# Exploring a minibinder interface with a Mammaliicoccus helix-turn-helix regulator

The target is a helix-turn-helix transcriptional regulator from Mammaliicoccus, or possibly one domain of it.

Target sequence: MSKLKQIRLQNKMTQKDVANLLNIPKTTYIGYEQGRRKLPVPIAIELGKIYNLNWTIFFDDYVLNTRTFQNT

The 74-residue minibinder starts as: GPPMEMTKAEIIAFLKKNYPKAAKKMDFSKLPEPSEKEALWLYYDPKENKFEVFLGPKGEPDKDQNFVDEVPVN

Computed backbone of the complex, before any changes:
Amino acid sequence: MSKLKQIRLQNKMTQKDVANLLNIPKTTYIGYEQGRRKLPVPIAIELGKIYNLNWTIFFDDYVLNTRTFQNT
Amino acid sequence: GPPMEMTKAEIIAFLKKNYPKAAKKMDFSKLPEPSEKEALWLYYDPKENKFEVFLGPKGEPDKDQNFVDEVPVN
């Protein structure tokens, strides 16, 4: 599951909800989630604002063990 | 328009403010001034920890883009 999809579902949002907040077409956002399109840094920054996360997290293909990492 | 692309000035400002080591390493004179139908695109490669700059059609992220430059984040 992509990091984008994982975080979106954790925040109980649809793809349409996120695309509307970003002011981009739904098909463009789906392309980011599916890995068909490279995620631009400005879009990652806006996603970080939406979810209150550091934008670099959306590029983290390494899923750290969240139980261990949360102690730091 | 959507915040998918950046101007040259926006890329320079972003790097100088948030990633000063990368800004010091990048030769901004090599970044093109896009034509009215073009834009710059800023990407991040987490495996090499690099910013990548591409030139491509304005508002059309799905079309082919041309590599311009890259710089380590740190």

The site includes a target loop running from the positively charged R36, R37 and K38 to L39 and P40, and a largely nonpolar helical surface bearing V41, P42, I43, I45, W55 and F59. All structures and binding outcomes here are a prediction model's judgments, not measurements.

## E52→V + D62→L

Binder strand residue E52 forms a salt bridge with target K38, and binder loop residue D62 forms another with target R37. Can nonpolar side chains take their places?

Result: Computed binding goes down sharply, and the model cannot place the candidate reliably. Losing charge pairing with the basic loop is a plausible cause, though the two replacements cannot be judged separately.

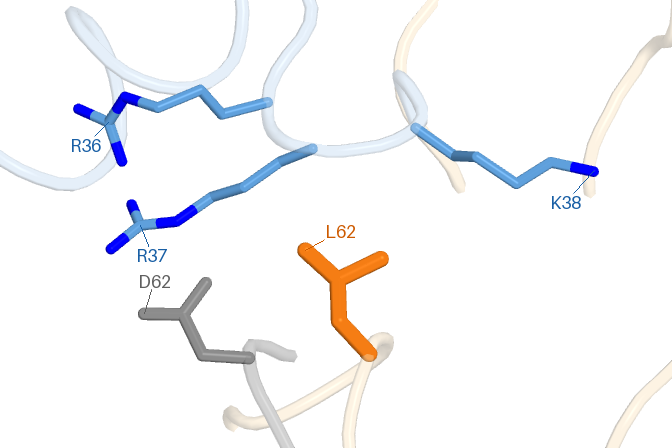
D62→L laid onto the earlier pose, with the old side chain gray, the new one orange, and target R36, R37 and K38 blue. These views use one predicted model apiece and draw its polar contacts as dashes; the text goes by what most predictions agree on, which may be fewer bonds.

## P3→L

P3, in the binder's N-terminal loop, rests against target I43 and E46. What does a larger, more flexible leucine do?

Result: This candidate is a much poorer predicted binder. It docks differently, with L3 only grazing target K26 and T27. Proline's ring may help shape the loop to fit.

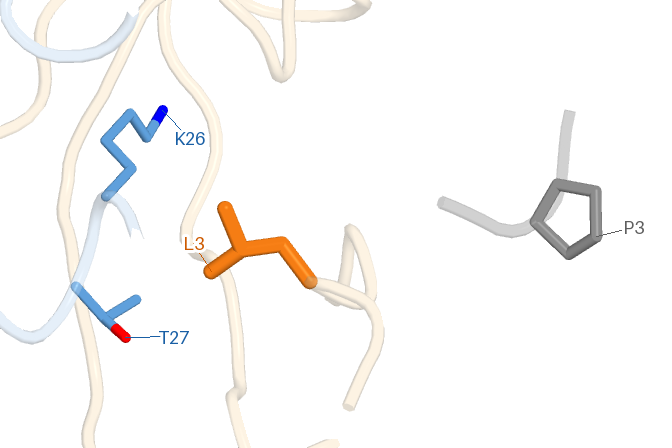
P3→L near target K26 and T27, with the old binder laid onto the new pose.

## P3→E + Y43→H

Binder P3 meets target I43 and E46, while Y43, on the binder's first strand, lies along target K38, L39 and P40. How do an acid and a smaller ring fare?

Result: By the model, the candidate is far less likely to bind, and no dependable pose emerges. A looser loop, reduced ring packing or both could be responsible.

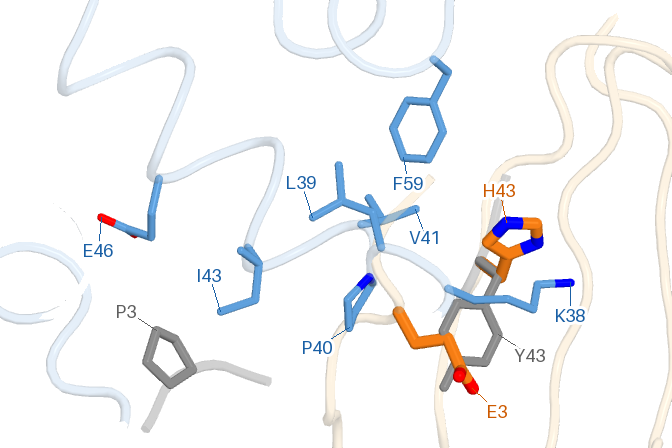
P3→E + Y43→H laid onto the earlier pose, with target residues including K38, L39, P40, I43 and E46.

## Y43→W

Would a larger ring suit the target stretch from K38 to P40 that binder Y43 covers?

Result: Computed binding goes down. W43 touches the same residues, but the binder loses E52's salt bridge to target K38, F14's packing on target V41 and D62's on target R37. The bulkier ring may nudge other contacts apart.

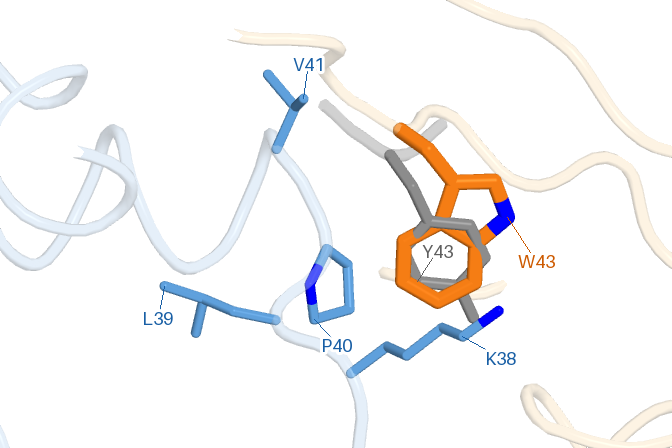
Y43→W beside target K38, L39, P40 and V41.

## F14→Y

F14, in the binder's first helix, sits against target V41 and I45. What follows from adding a hydroxyl to its ring?

Result: The candidate is a better predicted binder and becomes the best design so far. Y14 contacts target P42 and I45. Binder P2 gains target P42, I43 and E46, while binder M6 loses its packing on P42. Tyrosine keeps an aromatic face for this nonpolar patch, and its polar tip may encourage the nearby rearrangement.

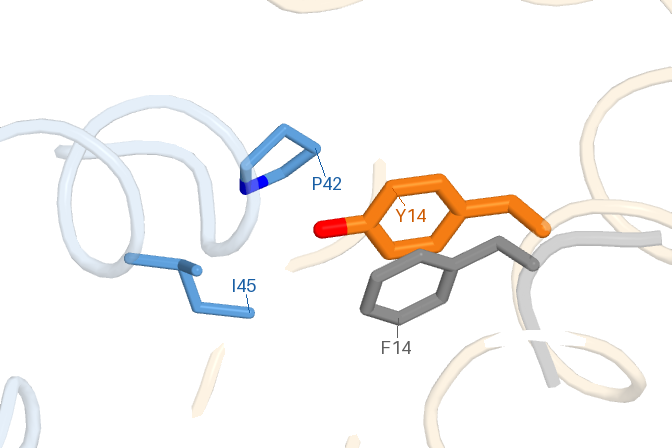
F14→Y by target P42 and I45, with the old binder laid onto the new pose.

## P3→I

With Y14 in place, binder P3 leans on target P42. Can branched, nonpolar isoleucine do the same job?

Result: Computed binding goes down steeply. The pose changes, and I3 has no lasting target contact. As with leucine, greasiness seems no substitute for proline's backbone constraint.

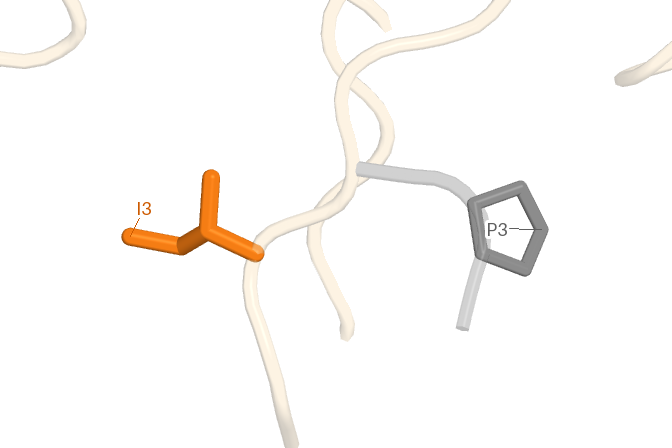
P3→I, with the old binder laid onto the new pose and no target residue near enough to draw.

## L42→D + E52→Y

L42, on the binder's first strand, meets target V41 through both packing and a backbone-to-backbone hydrogen bond. Binder E52 pairs with target K38. What if the first becomes acidic and the second aromatic?

Result: The model rates this candidate much less likely to bind and finds no trustworthy placement. Burying a charge beside valine is probably costly, but removing the salt bridge could also contribute.

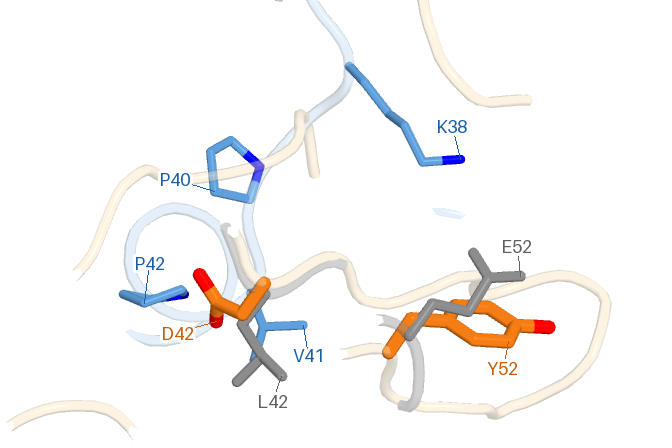
L42→D + E52→Y laid onto the earlier pose, near target K38, P40, V41 and P42.

## Y44→L

Y44, also on the binder's first strand, nestles against target W55, T56 and F59. Is leucine enough here?

Result: It makes a far poorer predicted binder, which sits differently and leaves L44 without a consistent target partner. The target's aromatic patch appears to prefer a broad ring.

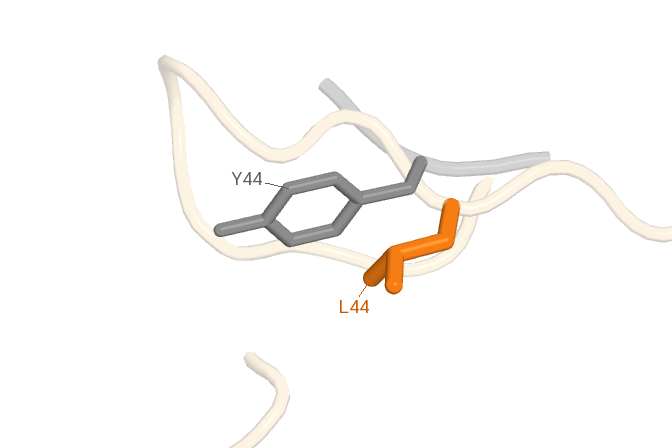
Y44→L, with the old binder laid onto the new pose and no target residue in drawing range.

## M6→A

Binder loop residue M6 now only brushes target P42. What happens when it is trimmed to alanine?

Result: Computed binding goes down. The binder adopts another pose, and A6 makes no stable target contact. Methionine might support the N-terminal loop, but its faint contact does not explain the drop.

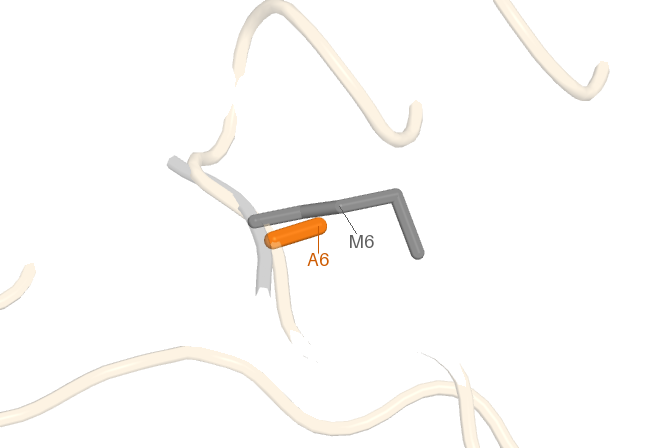
M6→A, with the old binder laid onto the new pose and no target residue close enough to show.

## W41→Y

W41, on the binder's first strand, has no persistent contact with the target. Does a smaller aromatic residue matter there?

Result: Computed binding goes up, and the replacement is carried forward alongside Y14. Y41 likewise lacks a regular target partner. Binder D62 trades its salt bridge with target R37 for packing on target K38 and a hydrogen bond to that residue's backbone, while binder M4 leaves target I24. The benefit is probably indirect, perhaps through how the strand settles.

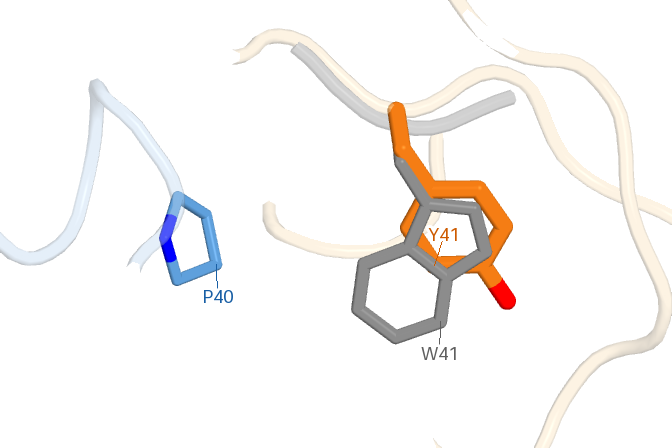
W41→Y near target P40.

## G1→N + Y19→H

Binder G1 skims target L22 and N23. Binder loop residue Y19 lies against target I45 and W55 and hydrogen-bonds to the latter. How do asparagine and histidine compare?

Result: This candidate is far less likely to bind, by the model. N1 finds no steady partner, and H19 scarcely reaches target W55. Reduced cover of the nonpolar patch is a likely cause, although the terminal replacement may matter too.

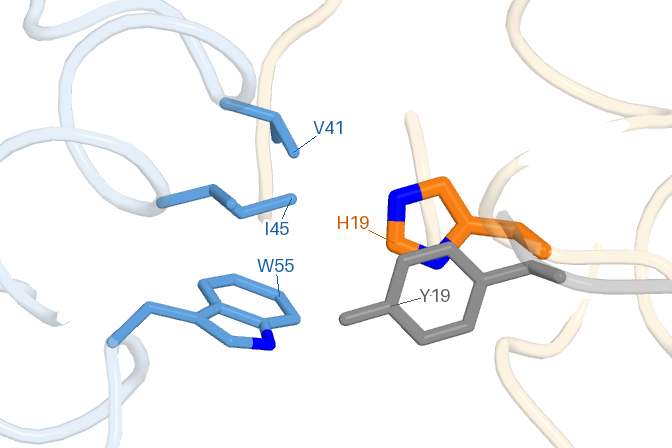
Y19→H with target V41, I45 and W55.

## G1→Y

Binder G1 has no side chain and only slight contact with target L22 and N23. What does a tyrosine bring?

Result: The candidate is a much poorer predicted binder. Y1 touches the same pair just as lightly, and binder M4 gains contact with target P40. These contacts do not account for the loss.

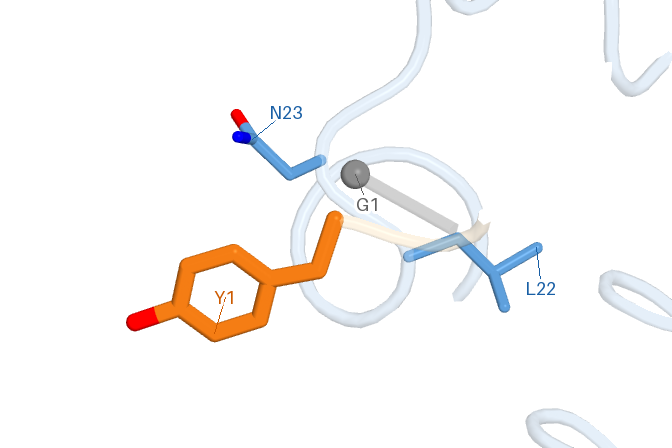
G1→Y beside target L22 and N23.

## Y19→F + P46→S

Binder Y19 contacts target I45 and W55, with a hydrogen bond to W55, and binder loop residue P46 rests on target F59 and Y62. What if one position loses a hydroxyl and the other gains one?

Result: By the model, the candidate is more likely to bind, so both replacements join the best design so far. F19 covers target V41 as well as I45 and W55. S46 packs against target F59 and hydrogen-bonds to its backbone, without the Y62 contact. Wider nonpolar packing, the new hydrogen bond or both may explain the gain.

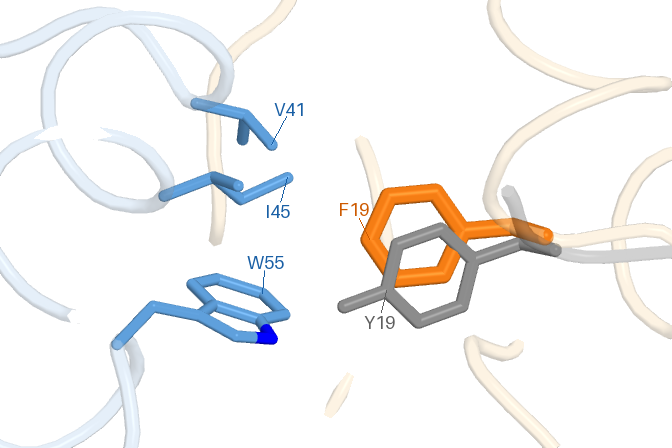
Y19→F with target V41, I45 and W55.

## L42→N

Binder L42 still packs against target V41, and their backbones share a hydrogen bond. Can a neutral polar residue of similar size serve?

Result: Computed binding goes down a long way. The binder shifts, and N42 has no sustained target contact. Asparagine offers the same backbone groups, which suggests that the pairing needs nonpolar side-chain support.

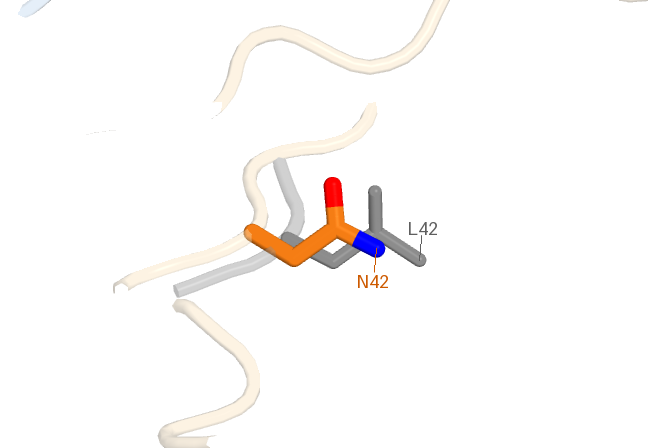
L42→N, with the old binder laid onto the new pose and no target residue near enough to appear.

## E60→R

Binder loop residue E60 just grazes target R37. What does reversing its charge do?

Result: Computed binding is essentially unchanged, and the replacement is not kept. R60 is equally peripheral to target R37, probably too loosely engaged for charge to count.

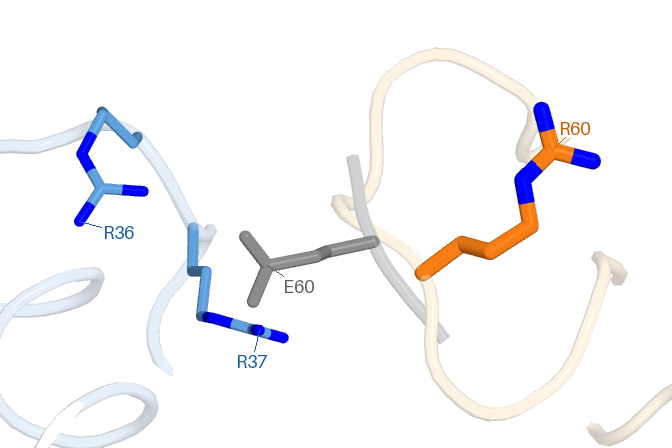
E60→R near target R36 and R37.

## Y43→W in a different background

Binder Y43 still lies along target K38, L39 and P40. How does tryptophan fare now that the binder carries Y14, F19, Y41 and S46?

Result: It again gives a poorer predicted binder. W43 keeps those neighbors and binder M4 gains target P40, but binder S46 loses its hydrogen bond and packing with target F59, and binder D62 its packing on target K38. Extra bulk again seems to disturb contacts elsewhere.

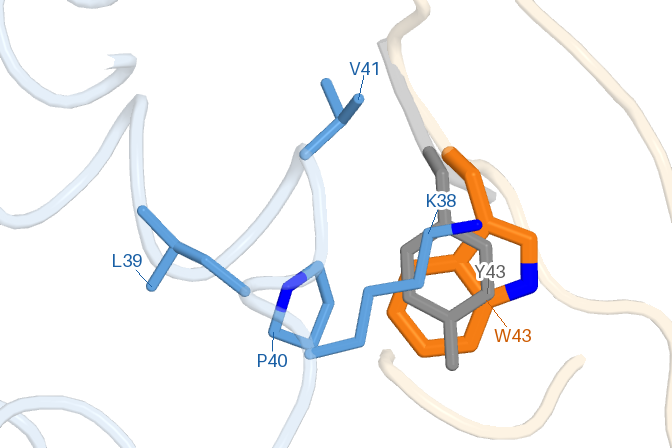
Y43→W alongside target K38, L39, P40 and V41.

## The overall best design

The best design carries F14→Y + Y19→F + W41→Y + P46→S. It is a far better predicted binder than the start, with a confidently modelled interface.

Final sequence: GPPMEMTKAEIIAYLKKNFPKAAKKMDFSKLPEPSEKEALYLYYDSKENKFEVFLGPKGEPDKDQNFVDEVPVN

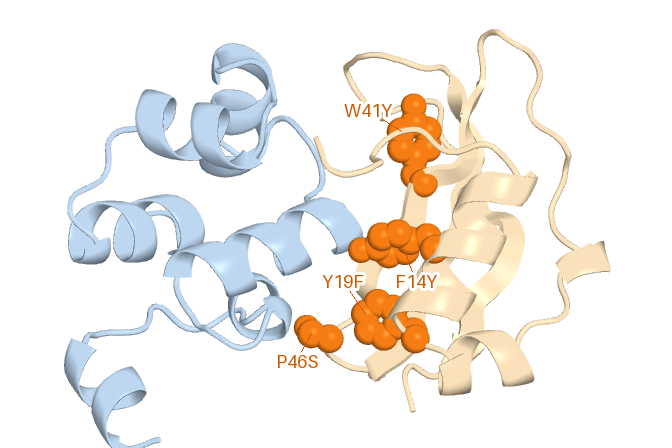
The whole final complex, with the target pale blue, the binder pale orange and side chains that differ from the start as orange spheres.

## What this target wants from a binder

The predictions favor a central binder strand with nonpolar L42 pairing its backbone with target V41, Y43 lying along target K38 to P40, and aromatic Y44 covering target W55 and F59. Further binder rings surround it: Y14 on target P42 and I45, F19 on target V41, I45 and W55, and the untested F51 on target V41 and W55.

At the edges, the favored design uses small polar residues, S46 and D62, to hydrogen-bond to the target backbone at F59 and K38 respectively, although S46 is only tested together with F19. Binder P2, P3 and M4 supply nonpolar packing around target P42 and I43. Tyrosine is preferred to tryptophan at binder position 41, apparently for indirect reasons.

Within the binder, the predictions argue against a polar residue at 42, tryptophan at 43, leucine at 44 and replacing P3. Making both E52 and D62 nonpolar is also disfavored, as are G1→Y and M6→A, so even a position with little target contact should not be assumed free to change.